Mutations in a minibinder against Regulator of G-protein signaling 1

The target was Regulator of G-protein signaling 1 from ray-finned fish (Actinopterygii).

Target sequence: HISAGNFTQQPCGKHQGVFHSLFCCFPKDPLNDVETWSESVDKVLGCKAGQIAFREFLKSEYSEENILFWLACEDYKKIKTVPEMISSANRIYSEFVHSEAPRQINIDCTTRENITKNISQPTLTSFDTAQKLVYSLMARDCYPRFLKSDIYQGLLRKADSR

Starting binder sequence: EEESEEENEEINEEVAKFLIALKPALEAAAPYLKDISLVRSIRNAIKQLLRERRSRGAPQHVVKLFHEVIDLLEEIEEEVEAAQ

Modelled complex:
Amino acid sequence: HISAGNFTQQPCGKHQGVFHSLFCCFPKDPLNDVETWSESVDKVLGCKAGQIAFREFLKSEYSEENILFWLACEDYKKIKTVPEMISSANRIYSEFVHSEAPRQINIDCTTRENITKNISQPTLTSFDTAQKLVYSLMARDCYPRFLKSDIYQGLLRKADSR
Amino acid sequence: EEESEEENEEINEEVAKFLIALKPALEAAAPYLKDISLVRSIRNAIKQLLRERRSRGAPQHVVKLFHEVIDLLEEIEEEVEAAQ
Repeated sequence: HISAGNFTQQPCGKHQGVFHSLFCCFPKDPLNDVETWSESVDKVLGCKAGQIAFREFLKSEYSEENILFWLACEDYKKIKTVPEMISSANRIYSEFVHSEAPRQINIDCTTRENITKNISQPTLTSFDTAQKLVYSLMARDCYPRFLKSDIYQGLLRKADSR
Repeated sequence: EEESEEENEEINEEVAKFLIALKPALEAAAPYLKDISLVRSIRNAIKQLLRERRSRGAPQHVVKLFHEVIDLLEEIEEEVEAAQ
């Protein structure tokens, strides 16, 4: 049950062909794009490492529901069958939109009422307005602070030291 | 609507007084709070107020008061949820 460790080096130094093969086969580093994250919130939301880092930052700011809702809506829009769409819409509604939702997003009453009226017959666009509002909140408010955060700056330093 | 810097500071002072008073009241009420929807509604209102004041540059000591109240409300929510 011993993985090879990191220092069964056998090494690593002696296996130049093996190093090359492993190097070529493994993804190098989930942080390859960290420098581009400062270009837009879309760069952060568009990659898994960015989503993880931004979610951790939002958790520290008591706003984690925003990225969770946004990601759930992205998955929702990819659904291909009506039964799955209805099931997913009800889960998103009860978790994020309902007046008593445990992870309620901050949206205006009109937007919440429109989703509520249509939740029994949802469409792939049922959450689009709310998703745009949450995206705008993240982009204008949390994202500039994320770029200054210890979380992001620490990841930048790691990326640079490679 | 834009707030002047003077209005912003006045609002932050009143919000801080409110949060300072609210925390011990919630601590005292916690054993009697059984309605999870009420607890969630209070938490959500406080989180919305935090978001509004943070976007207008609320000082860190006010932000910390928000965090303390929200943490308490989340603890109460967990206790009510576990009792259901």

Every structure and binding outcome described here came from a model, and none was measured.

1. The first variant combined R43L and R51H in the binder's second helix. R43 had packed against target P102 and hydrogen-bonded to the backbone of A101 and P102, while R51 had formed a salt bridge with target E65 and rested on N106 and L137. Following these mutations, the complex showed impaired predicted binding. L43 made no lasting contact, and H51 lay against target S63. The lost polar contacts probably mattered, though neither mutation was tested alone. The starting design remained the running best.

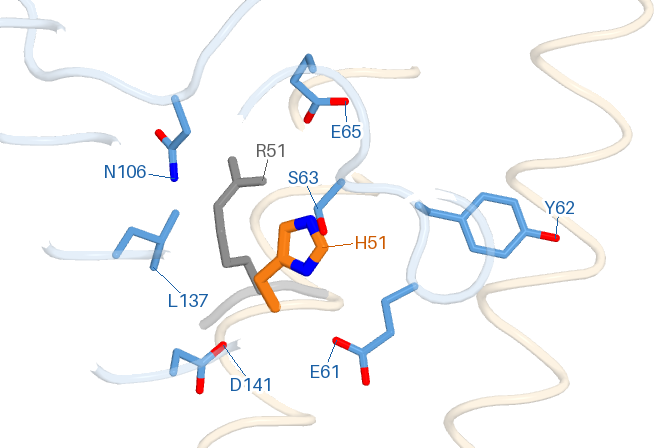
R51H near target S63, E65, N106 and L137, with the old side chain in gray, the new one in orange and target residues in blue. These views use one predicted model apiece and draw its polar contacts as dashes; the text follows the consensus of the predictions, so the two can differ.

2. E77K reversed a charge in the binder's third helix, where E77 had only grazed target P102. Introducing it was predicted to lower binding sharply. K77 had no stable contact with the target, and the contacts alone did not explain so large a loss.

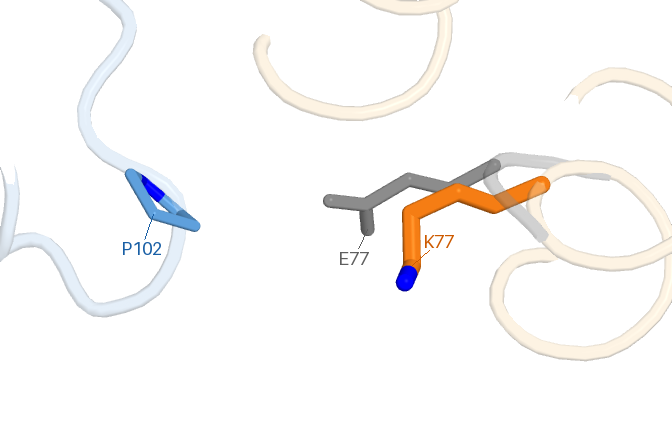
E77K beside target P102.

3. N44D changed a second-helix asparagine that had hydrogen-bonded to and packed against target Q104. In comparison to the running best, this binder showed a large loss of predicted affinity and could not be placed reliably on the target. Aspartate has a similar shape but carries a charge and lacks the amide's hydrogen-bond donor, so the site may have needed a neutral donor.

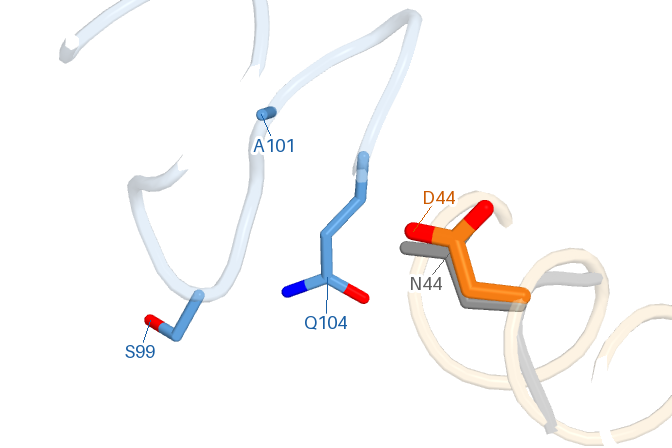
N44D, overlaid on the earlier design's pose, with target S99, A101 and Q104.

4. R40E and R54K were made together in the second helix. R40 had rested on target P102, and R54 had hydrogen-bonded to the backbone of target E61 while packing against E61 and the like-charged R145. Modelled binding deteriorated versus the running best. The binder adopted a different pose, with no steady partner for E40. K54 formed a salt bridge with target E65, bonded to the Q104 backbone and lay against Q104 and N106, while its own backbone bonded to target R112. Either mutation could have caused the shift.

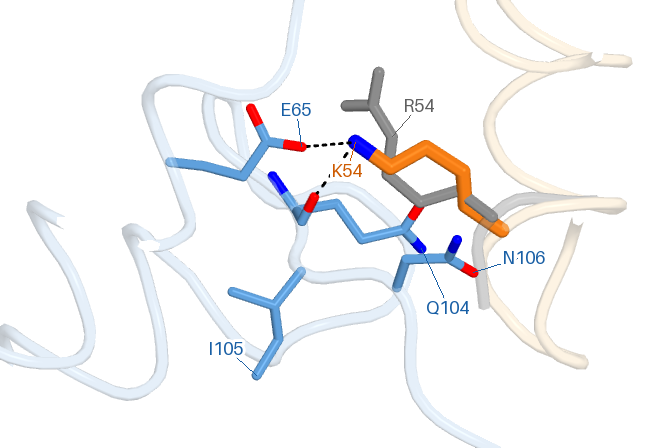
R54K with target E65, Q104, I105 and N106, the old binder overlaid on the new pose.

5. E14A and I70L altered a first-helix residue with no regular target contact and a third-helix residue that had packed against target Y62. This variant was predicted to engage the target about as strongly as the running best did, and it was not kept. A14 remained out of contact and L70 still met target Y62, suggesting that either aliphatic side chain could sit against the ring.

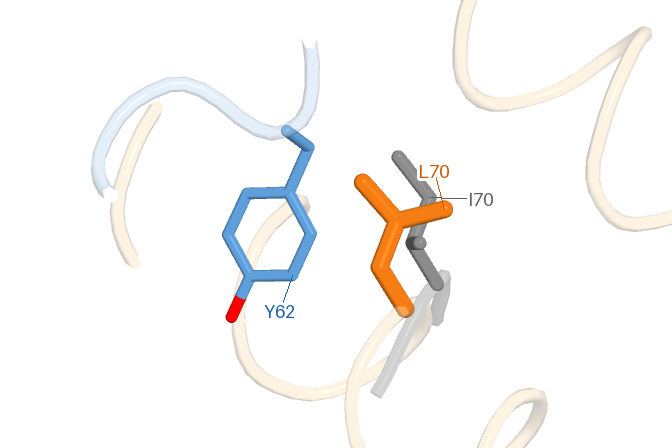
I70L beside target Y62.

6. S55P replaced a second-helix serine that had lightly brushed target D141. The computed verdict was a probable loss in affinity. P55 made the same marginal contact, so the likelier cause lay in the binder's backbone: proline cannot donate a helical hydrogen bond and may have disturbed the turn carrying R54.

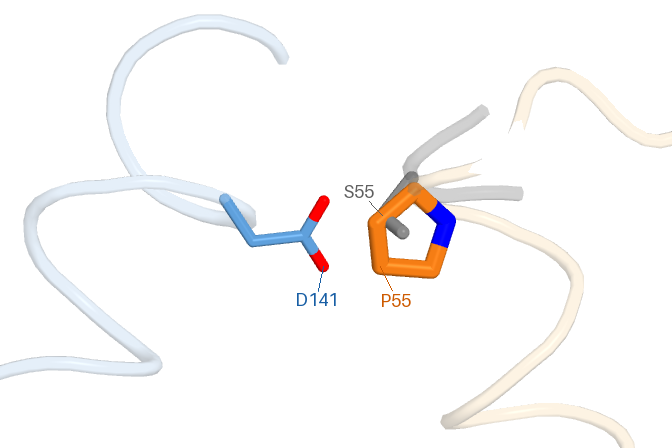
S55P beside target D141.

7. R51Y was paired with V63R. Binder R51 had formed a salt bridge with target E65 and packed against N106 and L137, whereas V63, in the third helix, had no steady partner. Following these mutations, the complex showed improved predicted binding, and this variant became the running best. Y51 hydrogen-bonded to target S63, E65 and N66 and lay against S63, N106 and L137. Elsewhere, binder N44 gained a bond to the target's S99 backbone, and R54 gained a salt bridge with target D141. Tyrosine's ring and hydroxyl plausibly suited this partly polar, partly hydrophobic patch. R63 made no lasting contact, but its contribution was not separated.

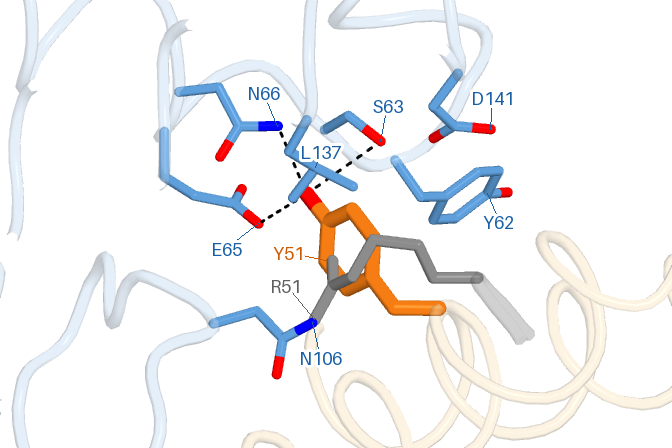
R51Y among target S63, E65, N66, N106 and L137.

8. R43K and N44R changed neighbours in the second helix. R43 had bonded to the backbone of target A101 and P102 and rested on P102, while N44 had bonded to the backbone of target S99 and A101 and rested on Q104. Introducing the pair was predicted to lower binding. K43 only skimmed target P102, and R44 kept the S99 bond and Q104 packing while adding a bond to Q104. Binder Y51 lost its bonds to target S63 and N66 and its packing against N106. New contacts from binder Q48, Y51 and R54 to target N106, Y62 and E61, respectively, apparently did not compensate.

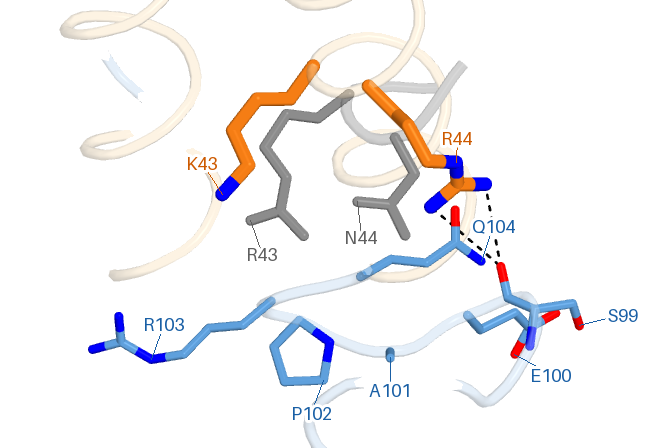
R43K and N44R along target residues S99 to Q104.

9. L50A shortened a second-helix leucine that had made only glancing contact with target Y62. In comparison to the running best, the binder carrying it showed a large loss of computed affinity. A50 had no persistent target contact. Losing so light a touch hardly explained the result, but leucine may have supported the binder's own helix packing.

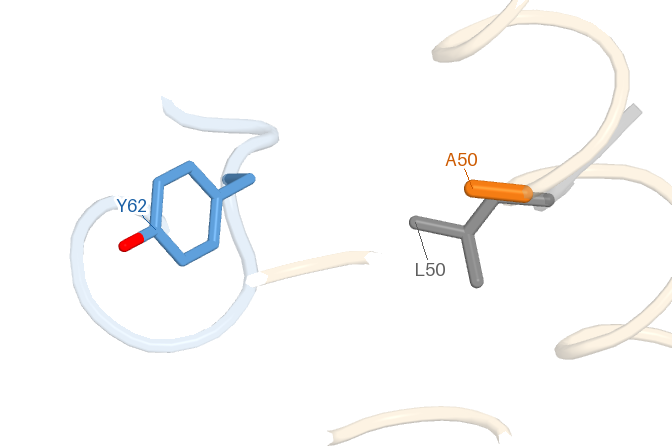
L50A beside target Y62.

10. I70L was next tried alone, replacing the isoleucine that lay against target Y62. Predicted binding held roughly steady versus the running best, and I70 stayed. L70 packed against the same ring, consistent with a hydrophobic contact that was insensitive to side-chain branching.

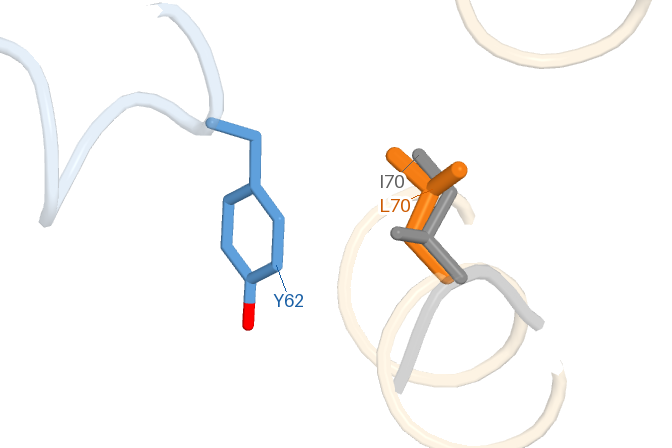
I70L with target Y62.

11. R40Q and R54K replaced two second-helix arginines. R40 had lain against target E100 and P102. R54 had bonded to target S63 and the E61 backbone and formed a salt bridge with D141, close to R145. The variant was predicted to engage the target far less strongly than the running best did, and no dependable pose emerged. Lysine keeps the charge but perhaps could not span several partners as arginine's guanidinium group did, although R40Q may also have contributed.

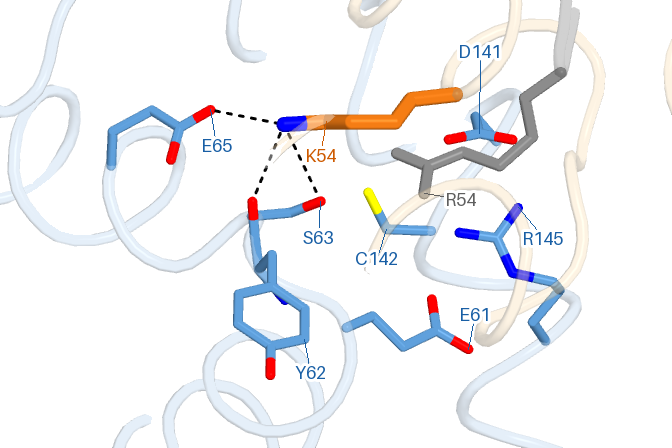
R54K near target E61, S63, D141 and R145.

12. R40A removed most of the side chain that had rested on target E100 and P102. The prediction was probably no real difference in affinity, and the mutation was not kept. A40 still touched target E100, while binder R43 lost its bond to the target's P102 backbone and Y51 its bond to target S63. Arginine thus seemed dispensable at position 40, which pointed toward R54K in the earlier paired losses without proving it responsible.

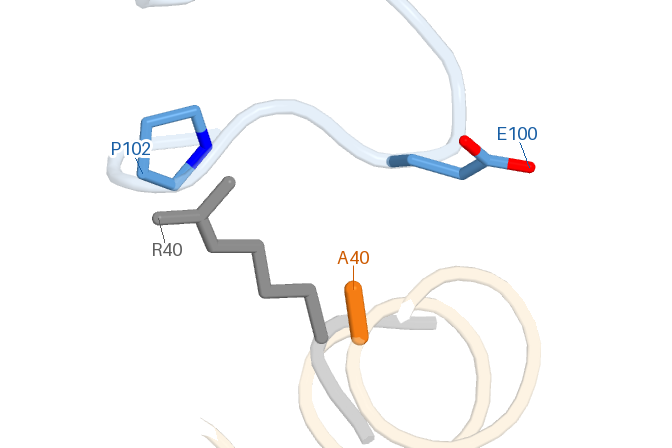
R40A beside target E100 and P102.

13. R40Y put an aromatic ring in place of the same arginine, which had packed against target E100 and P102. Following this mutation, the complex showed improved modelled binding, and Y40 joined Y51 and R63 in the running best. Y40 lay against target P102, although binder R43 gave up its own packing there and its bond to the target's A101 backbone. Aromatic rings often stack favorably on proline, which may have outweighed those losses.

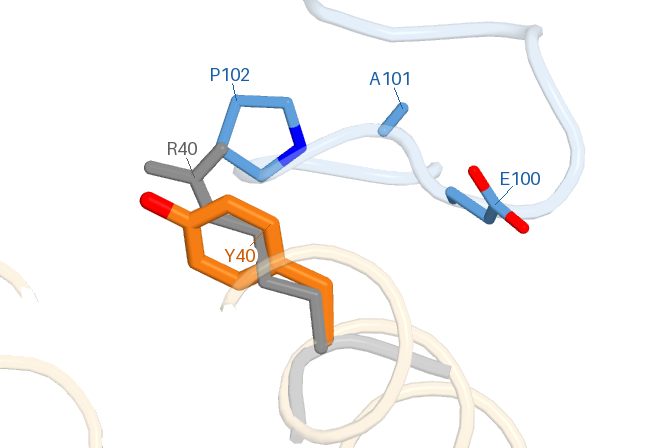
R40Y with target E100, A101 and P102.

14. S4T changed a loop residue near the binder's N-terminus that had no regular contact with the target. Introducing it was predicted to leave binding essentially intact. T4 found no partner either, so the extra methyl group probably had little to act on, and S4 was retained.

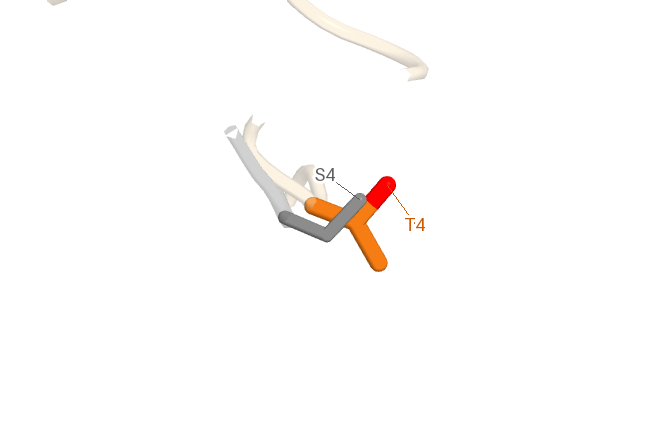
S4T, with no target residue near enough to draw.

15. Y40Q was combined with R54E. Binder Y40 had rested on target P102. R54 had formed salt bridges with target E61 and D141, bonded to S63 and the E61 backbone, and packed against R145. In comparison to the running best, this binder showed a large loss of predicted affinity, and its placement became uncertain. A glutamate facing two acidic residues was probably repelled, and losing the ring at position 40 may have added to the cost.

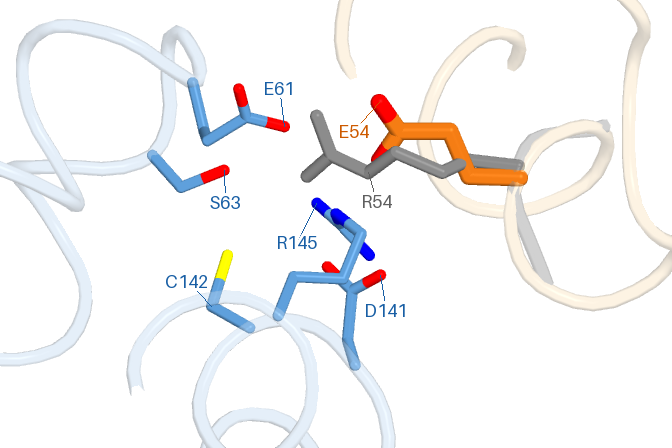
R54E, overlaid on the earlier design's pose, with target E61, S63, D141 and R145.

16. Q48L replaced a second-helix glutamine that had just reached target N106. Computed binding deteriorated versus the running best. L48 packed more fully against target N106, but covering a polar amide without offering it a hydrogen bond may have been unfavorable.

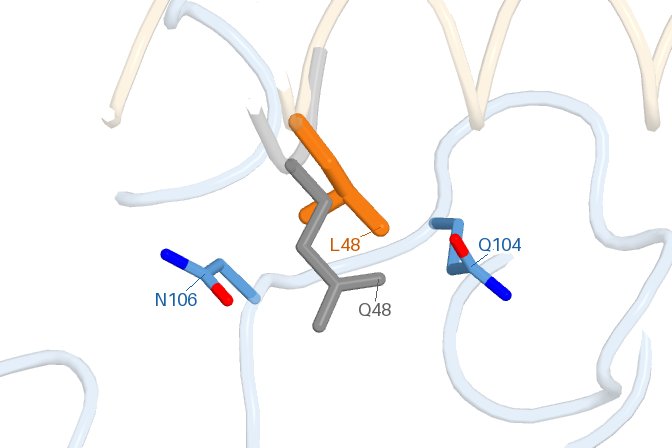
Q48L near target Q104 and N106.

17. L33I altered a binder loop residue with no sustained target contact. The variant was expected to engage the target about as strongly as the running best did, and it was not adopted. I33 also stayed out of the interface, and the similar side chain presumably left the fold undisturbed.

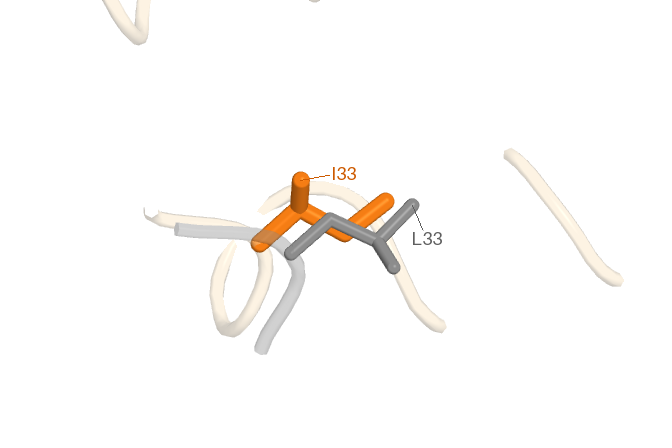
L33I, with no target residue within drawing distance.

18. Q60E added a negative charge in the third helix, where Q60 had no steady partner on the target. The model indicated probably no real difference in affinity, and Q60 stayed. E60 likewise made no lasting contact, which likely explained the tolerance.

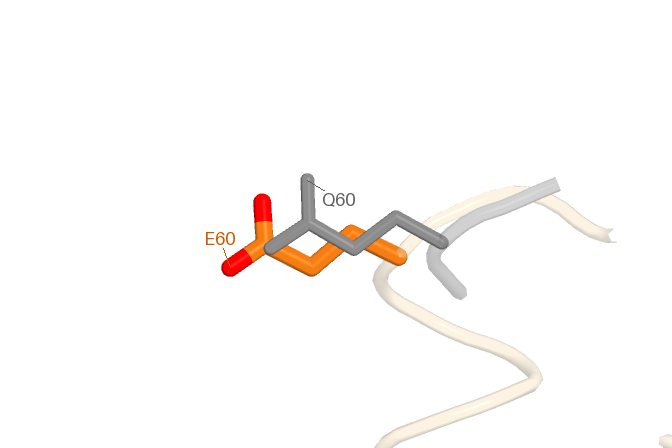
Q60E, with no target residue close enough to show.

The best design overall was variant 13, carrying R40Y, R51Y and V63R. Its predicted binding was far better than that of the starting design, and its interface was modelled with confidence.

Final binder sequence: EEESEEENEEINEEVAKFLIALKPALEAAAPYLKDISLVYSIRNAIKQLLYERRSRGAPQHVRKLFHEVIDLLEEIEEEVEAAQ

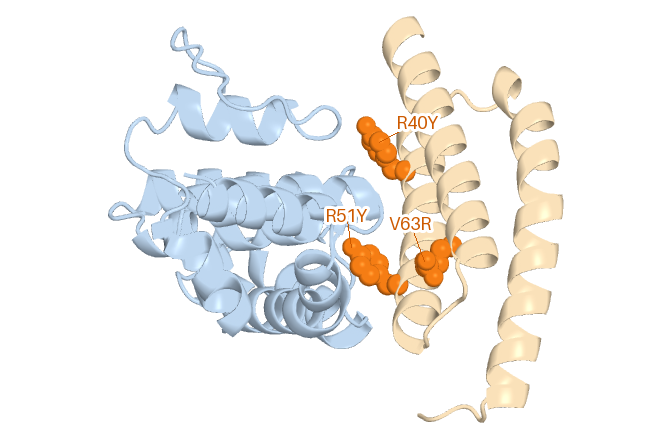
The whole final complex, with the target in pale blue, the binder in pale orange and the side chains changed by R40Y, R51Y and V63R as orange spheres.

The predictions favored an interface carried mainly by the binder's second helix. Along the target's S99–Q104 loop, they favored an aromatic ring at binder position 40 against P102 and a neutral amide at 44, bonded to the backbone of target S99 and A101. Binder S37 and R43 added hydrogen bonds to target E100 and the P102 backbone. Farther along, the best design had K47 paired with target E65, a tyrosine at 51 that combined packing with bonds to target S63, E65 and N66, and an arginine at 54 bridging target E61 and D141. From the third helix, H67, I70 and D71 packed around target Y62, with D71 also hydrogen-bonding to it and leucine serving about equally well at 70.

The predictions disfavored aspartate at binder position 44, leucine at 48 and proline at 55. Every variant that replaced R43 or R54 also fared worse, although each carried a second mutation. Binder L50 and E77 appeared worth keeping despite their faint contacts, since alanine and lysine, respectively, brought large predicted losses. The mutations tried away from the interface at positions 4, 14, 33 and 60 made little predicted difference.